Designing a minibinder for a MarR family transcriptional regulator

The target is a MarR family transcriptional regulator from Chloroflexota, or possibly one domain of it.

Target sequence: MLSAPLLQRLWDMSDNVLYPEAVTFIRRLINEKGCSPLPTSQVMGLLNIANAANYSELVHFIRHQRERNWPDSKKDIKTFYTELDLWFVTLRNRLVRNEFRLLSKGLSPVAANREVDEIMTTLAHEFIQHLVAENGVLSSQKADEQRSRRR

Starting design: MKERYRIINGSFEEVEKALKGESKEALEFIKEKSKTLPFFLYQSKEPTIVARVRDGKYRLIIAYH

In silico complex, binder last:
């Protein structure tokens, strides 16, 4: 169970770090990897797992999605989950290196790992919330762009 | 000026103030879903709202189409 002071710091990190990084993550997929915004069914699936899963379970879900036989018309979804997996691995490494100064001192190795994964559960849920919101913005922008072409 | 999205942090009263003139449907949805879920999505009409609630504190990300 995370303390109230720690939770407030995680919420501050969500606003100041995770939100800009979620914007960057999605924009890179769309603008540099040629992806489309995720369809609603995928967005809802991701949000549902974020409501129910700890970090370990979320990572298993993401990797399962990476390994599915996606048809060619949905290869963007495989790309999304591949990049999301890497992003969470990277974020966890940054946390373990104490880049955010969130970790307690003096914990046993087992307790320290538990703290990291509890923090990652909160951070991953926050990041997914930001991704879902930005996906909605970019879907709207794409629809407006397509409307302009049809004139 | 209307931005592409807004972030609301606060009590339900702040949520109500923010959404009152925009969408009564979204407000009712948030009120009902917050009873059972810490994270949820309103997407039936503009705006799209991703909501979190914890200990009576709400965080909304409101995305305009």
């Amino acid at each position: 169970m995370l303390s109230a002071p720690l939770l407030q710091r995680l919420w501050d990190m969500s606003d100041n770090v995770l939100y800009p990084e979620a914007v960057t993550f999605i924009r890179r997929l769309i603008n540099e990897k040629g992806c489309s915004p995720l369809p609603t069914s995928q967005v809802m699936g991701l949000l549902n797992i974020a409501n129910a899963a700890n970090y370990s379970e979320l990572v298993h879900f993401i990797r399962h999605q990476r390994e599915r036989n996606w048809p060619d018309s949905k290869k963007d979804i495989k790309t999304f989950y591949t990049e999301l997996d890497l992003w969470f691995v990277t974020l966890r490494n940054r946390l373990v290196r104490n880049e955010f100064r969130l970790l307690s001192k003096g914990l046993s190795p087992v307790a320290a790992n538990r703290e990291v994964d509890e923090i990652m559960t909160t951070l991953a849920h926050e990041f997914i919330q930001h991704l879902v919101a930005e996906n909605g913005v970019l879907s709207s922008q794409k629809a407006d762009e397509q409307r302009s072409r049809r004139r | 000026m209307k931005e592409r999205y807004r972030i609301i942090n606060g009590s339900f009263e702040e949520v109500e103030k923010a959404l009152k003139g925009e969408s009564k449907e979204a407000l009712e949805f948030i009120k009902e879903k917050s009873k059972t879920l810490p994270f949820f999505l309103y997407q039936s009409k503009e705006p799209t709202i991703v909501a979190r609630v914890r200990d009576g504190k709400y965080r909304l990300i409101i995305a305009y189409h």

The 65-residue binder lays its four strands against target helices. Its Phe39, Leu41, Val50 and Ile61 cover a surface that includes the target's Leu47, Gln129, Val132 and Ala133, while its Arg52 and Arg59 pair with acidic target residues. At the edges, binder Tyr5 meets target Tyr19 and binder His65 meets target Ser140.

All structures and effects below come from modelling and, though plausible, have not been checked by experiment. Each design is made from, and compared with, the best one so far, called the parent.

1. R59M is predicted to be deleterious. In the parent, Arg59 on strand 4 forms salt bridges with the target's Asp15 and Glu126. Methionine is long and flexible but uncharged, and the design has no reliable binding pose. This acidic patch probably needs a positive partner.

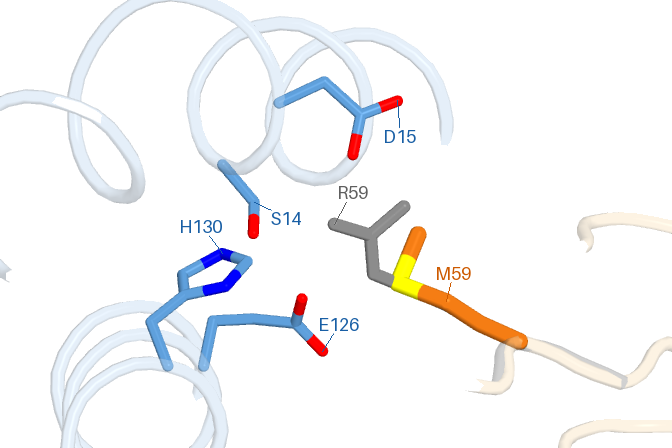
R59M overlaid on the parent's pose near target Asp15 and Glu126, with the old side chain gray, the new one orange and target residues blue. These views use one predicted model apiece and draw its polar contacts as dashes; some don't hold up in repeat predictions, and the text doesn't count them.

2. Y5F+F40N+A63V is also predicted to be deleterious, leaving the binder's placement uncertain. Tyr5, which rests against target Tyr19, loses its hydroxyl. Phe40, which grazes target Leu47 and Asn51, becomes polar, and Ala63 grows beside target Ala133 and Val137. Any of these could be responsible.

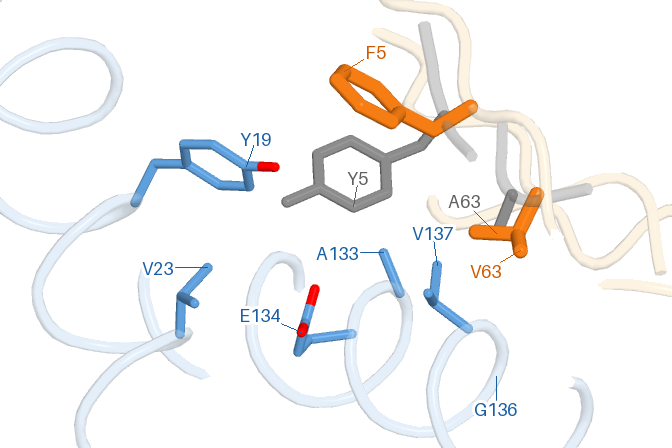
Y5F and A63V overlaid on the parent's pose near target Tyr19, Ala133 and Val137.

3. For R4V+P38H+L41V, the predicted effect is deleterious, and no dependable pose emerges. Loop residues Arg4 and Pro38 have little or no contact in the parent, whereas Leu41 on strand 2 lies against the target's Leu47 and Val132. Valine may be too short to reach this hydrophobic patch, though it is not tested alone.

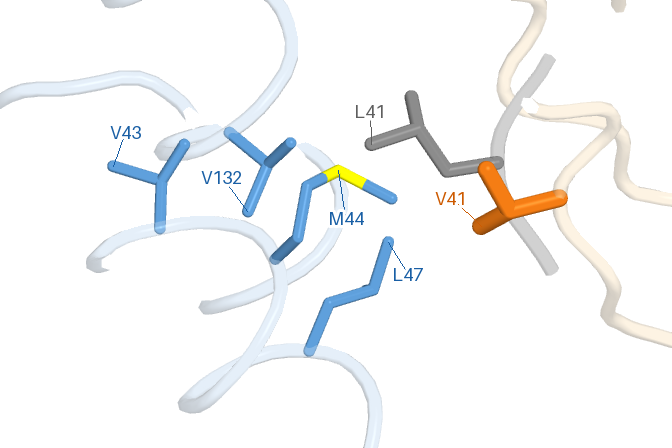
L41V beside target Met44, Leu47 and Val132.

4. V15L+L41R+R59F is predicted to be deleterious. Val15, in the first helix, makes no lasting target contact. The other edits put a charge against the target's Leu47 and Val132 and an aromatic ring against its Asp15 and Glu126. Either mismatch could explain why the model cannot settle on a pose.

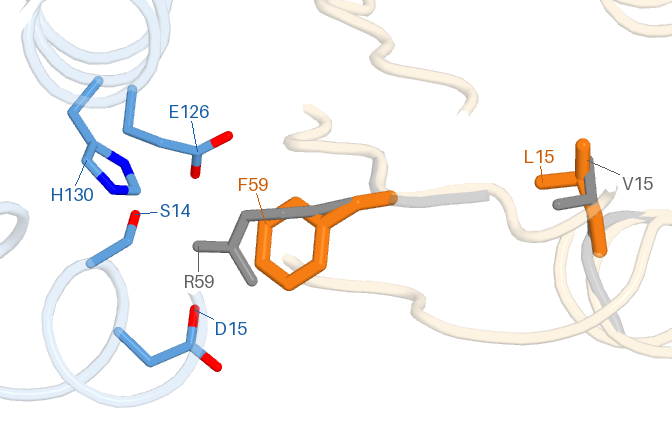
R59F and V15L overlaid on the parent's pose, with target Asp15 and Glu126.

5. R4K is predicted to be strongly beneficial, and this design becomes the parent. Arg4 has no steady contact, and Lys4 only brushes target Gln141. Elsewhere, the binder's Arg52 settles against target Glu126, its Arg54 reaches target Leu7, and its Arg59 gains a hydrogen bond to target Gln129, while its Leu41 leaves target Leu47. The binder may be seated a little differently, but the lysine's own contact does not explain so large a gain.

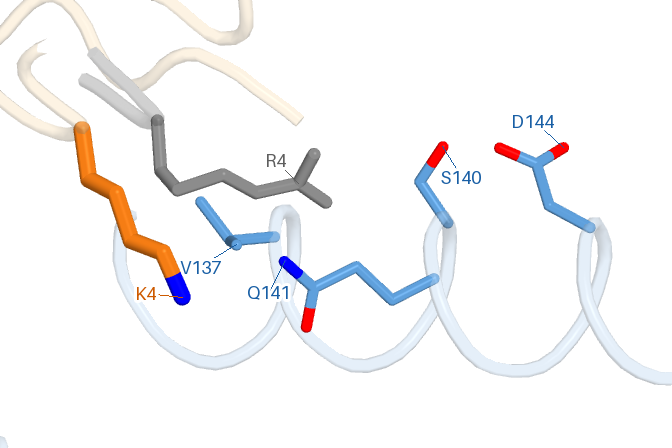
R4K near target Ser140, Gln141 and Asp144.

6. T36E+D55N+R59L is predicted to be strongly deleterious, with no convincing pose. Neither Thr36 nor Asp55 holds the target in the parent. Leucine at 59, however, can neither pair with the target's Asp15 and Glu126 nor hydrogen bond to its Gln129. Given design 1, this edit is the likeliest cause.

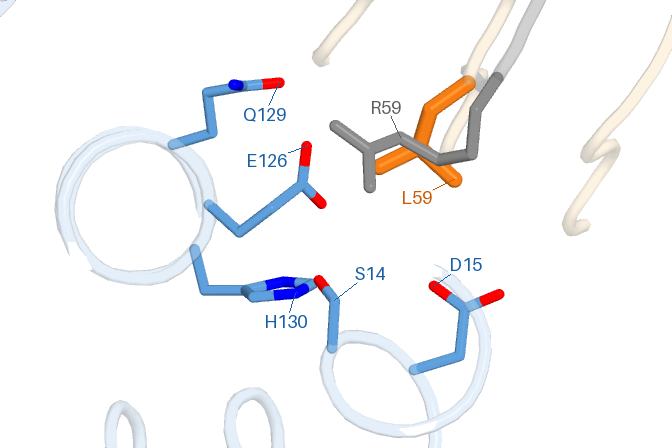
R59L overlaid on the parent's pose near target Asp15, Glu126 and Gln129.

7. On its own, V50L is predicted to be strongly deleterious. Val50 on strand 3 nestles against the target's Gln129, Val132 and Ala133, but with leucine the binder has no well-defined position. Both residues are hydrophobic, so shape is the probable issue: valine is compact and suits a strand, while leucine projects farther toward the target helix.

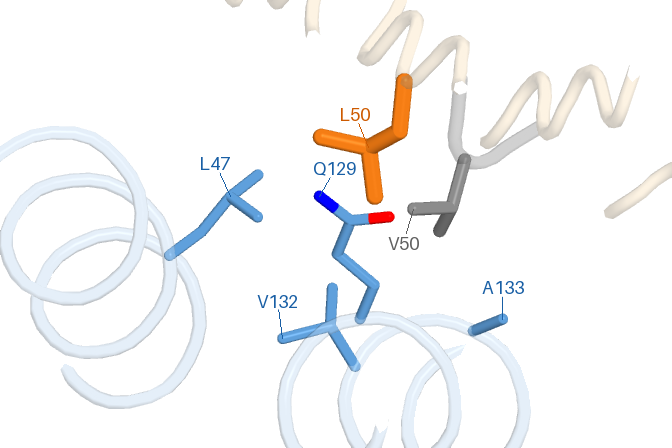
V50L beside target Gln129, Val132 and Ala133.

8. The combination I7L+P38A+L41M is predicted to be deleterious. Met41 keeps the contacts that Leu41 now makes with target Met44 and Val132, but Leu7 loses target Asp15 and Ala38 loses target Asn51. Binder Phe39 also gives up its backbone hydrogen bond to Asn51 and its contacts with target Ala50 and His125. New contacts with the target's Trp11, Thr40 and Asn48 apparently fail to compensate.

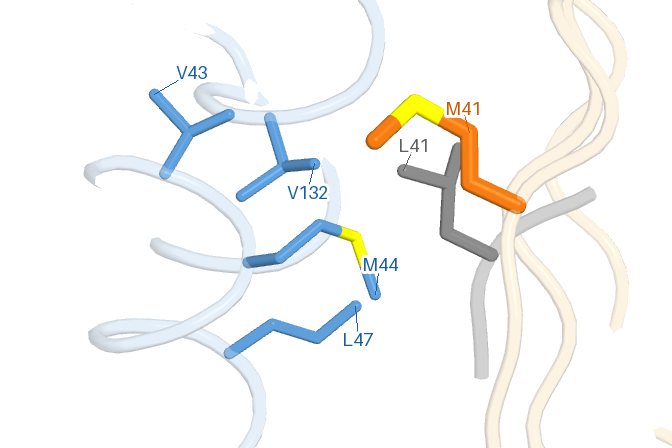
L41M beside target Met44, Leu47 and Val132.

9. L41W+V50L+R59M is predicted to be strongly deleterious and yields no trustworthy pose. V50L and R59M have each fared poorly alone, one probably crowding the target's Val132 and Ala133 and the other removing salt bridges. Little can therefore be learned about the bulky tryptophan at 41.

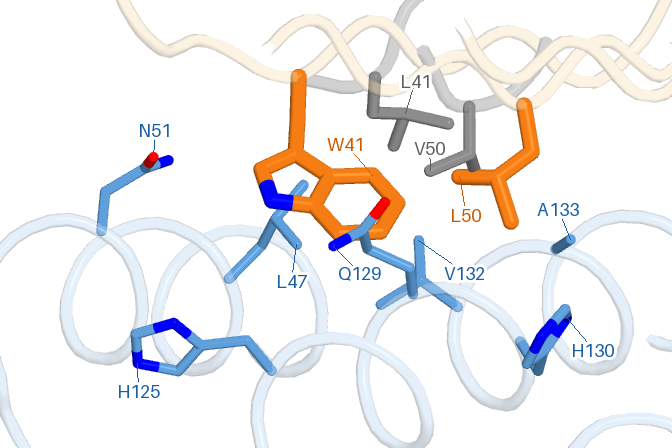
L41W and V50L overlaid on the parent's pose near target Leu47, Gln129 and Val132.

10. With K4M+Y5E+I7T, the predicted effect is strongly deleterious. Met4 grazes target Tyr19 instead of Gln141. Glu5 still touches Tyr19, but loses the tyrosine's contact with target Val137 and hydrogen bonds to target His130 instead of Glu134. Thr7 adds a hydrogen bond to target Asp15, while binder Arg52 loses packing against target Trp11 and Glu126. New hydrogen bonds do not guarantee improvement, perhaps because here they come at the expense of an aromatic ring and Lys4.

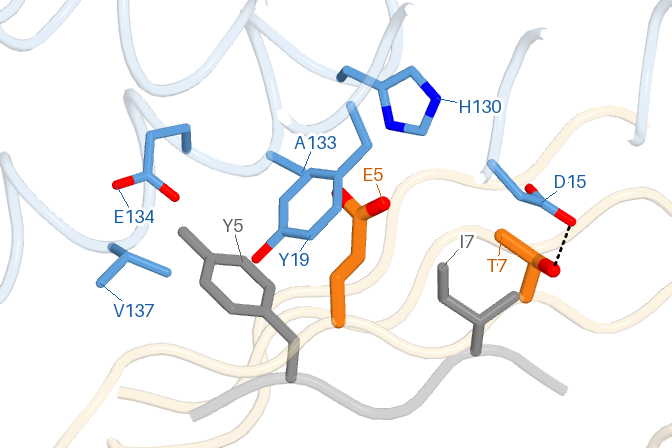
Y5E and I7T near target Asp15, Tyr19, His130 and Glu134.

11. L37V+P38T+R59Y is predicted to be strongly deleterious, and the pose becomes uncertain. Leu37 and Pro38 lie in a loop by target Asn51, so their replacement may contribute. Tyrosine at 59 can donate a hydrogen bond but offers no charge to the target's Asp15 and Glu126, a shortcoming it shares with methionine, phenylalanine and leucine.

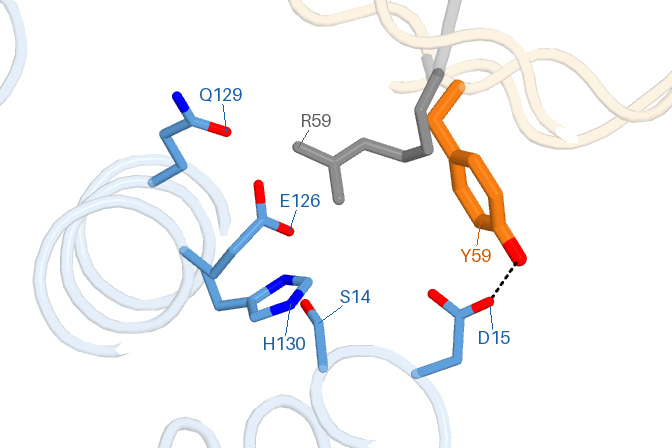
R59Y overlaid on the parent's pose near target Asp15, Glu126 and Gln129.

12. N9R+F39Q+R59K is predicted to be beneficial, and all three edits are carried forward. Lys59 keeps the salt bridge to target Glu126 and the hydrogen bond to target Gln129, but not the link to target Asp15. Where Asn9 only skimmed Asp15, Arg9 pairs with it and with Glu126, and leans on target Trp11. Gln39 trades some of the phenylalanine's packing and its backbone bond to target Asn51 for hydrogen bonds to target Asn48 and the backbone of target Leu47. Binder Gln43 also bonds to target Thr40 and the Gly136 backbone. Better polar pairing may explain the gain, but no single edit can be credited.

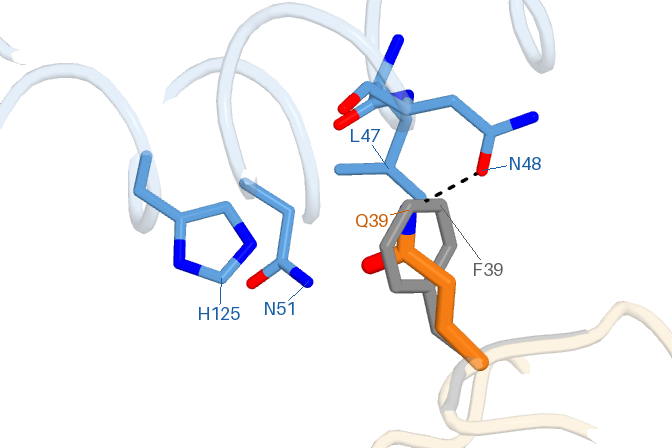
F39Q, with the binders superimposed, beside target Leu47, Asn48, Asn51 and His125.

13. The single edit R52H is predicted to be beneficial, giving a new parent. Arg52 on strand 3 forms a salt bridge with target Glu126 and a hydrogen bond with target His125. Histidine gives these up, stays against His125 and hydrogen bonds to target Asn51, while binder Gln43 releases target Thr40. With the binder's Arg9 and Lys59 already attending to Glu126, a compact polar ring may be more useful here than another charge.

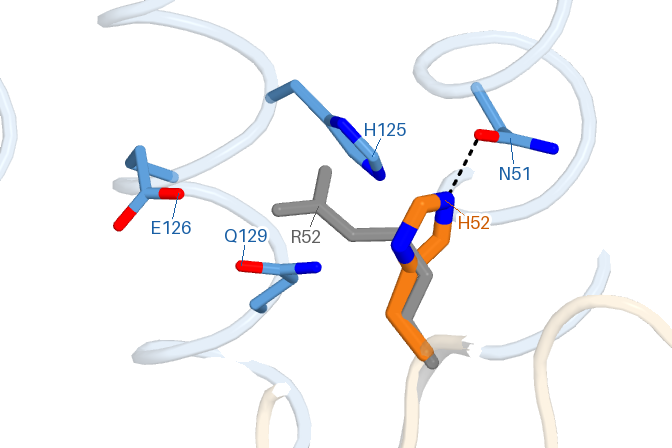
R52H among target Asn51, His125, Glu126 and Gln129.

14. E14D+P47M+K57F is predicted to be beneficial and is retained in full. Binder positions 14 and 47 make no steady target contact before or after. On strand 4, Phe57 meets target Trp11, which Lys57 did not engage, and binder Ile7 gains contact with target Tyr19. Packing between the aromatic rings is a plausible source of the gain, although the other edits could act through the binder's fold.

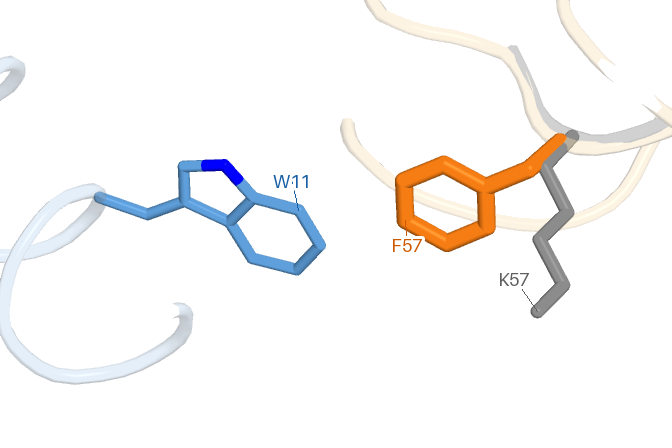
K57F beside target Trp11.

15. For Y5I+I61M+H65K, the prediction is strongly deleterious. Ile5 touches target Tyr19 and Ala133, but Met61 loses the contact that Ile61 makes with Tyr19, as does binder Ile7. Lys65 only grazes target Ser140, whereas His65 hydrogen bonds to it and lies against target Val137. The binder's Gln43 and Thr48 also lose target Gly136. The interface seems to loosen in several places, so the cause cannot be narrowed to one edit.

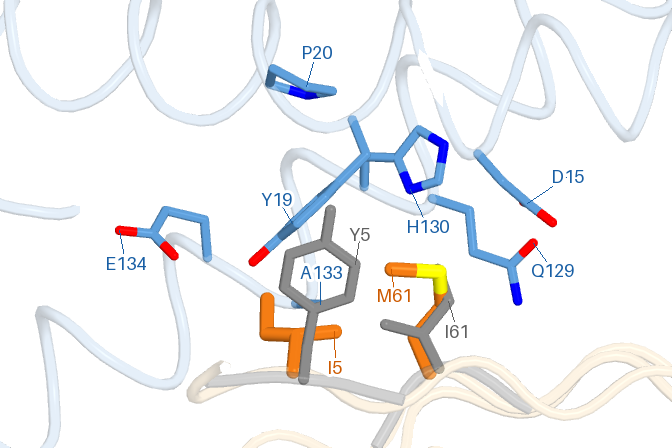
I61M and Y5I near target Tyr19, Gln129, His130 and Ala133.

16. V50R is predicted to be strongly deleterious, leaving no credible pose. It puts a long, charged side chain where valine fits against the target's Gln129, Val132 and Ala133. Since uncharged leucine also fares badly, limited space is the simplest explanation for both results.

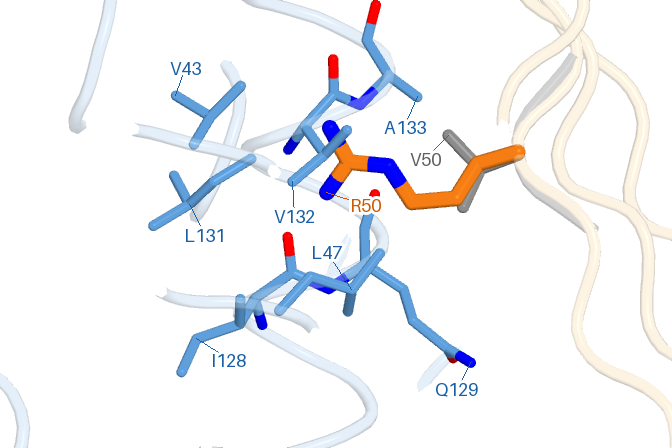
V50R overlaid on the parent's pose near target Leu47, Gln129, Val132 and Ala133.

The best overall is design 14, which carries R4K+N9R+E14D+F39Q+P47M+R52H+K57F+R59K. It is predicted to be a large improvement on the start, with a confidently modelled interface.

Final design: MKEKYRIIRGSFEDVEKALKGESKEALEFIKEKSKTLPQFLYQSKEMTIVAHVRDGFYKLIIAYH

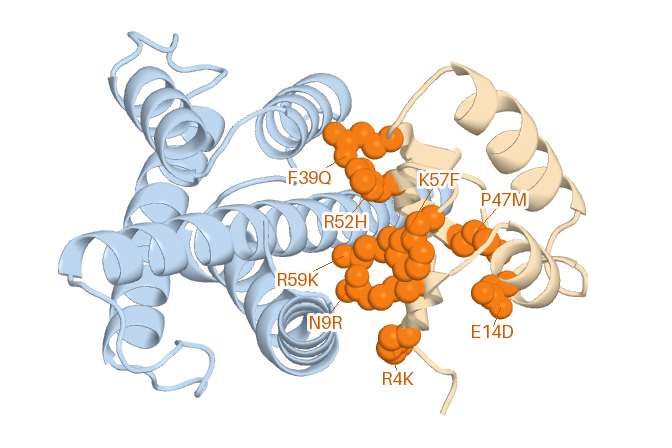
The final complex, with the target pale blue, the binder pale orange and side chains that differ from the start as orange spheres.

The predictions favor a binder with a close-fitting hydrophobic center: compact Val50 against the target's Gln129, Val132 and Ala133, flanked by binder Leu41 and Ile61. They favor positive charge opposite the target's Asp15 and Glu126, supplied by binder Arg9 and Lys59, and polar side chains such as binder Gln39 and His52 near the target's Asn48, Asn51 and His125. At the edges, the preferred design sets Phe57 against target Trp11, Tyr5 and Ile7 against target Tyr19, and His65 against target Ser140. Lysine is favored over arginine at binder position 4, for unclear reasons.

The clearest things to avoid are a larger side chain at binder position 50 and an uncharged one at 59. Replacing the binder's Tyr5, Ile7, Leu41, Ile61 or His65 also appears unfavorable, though these changes are seen only alongside other edits.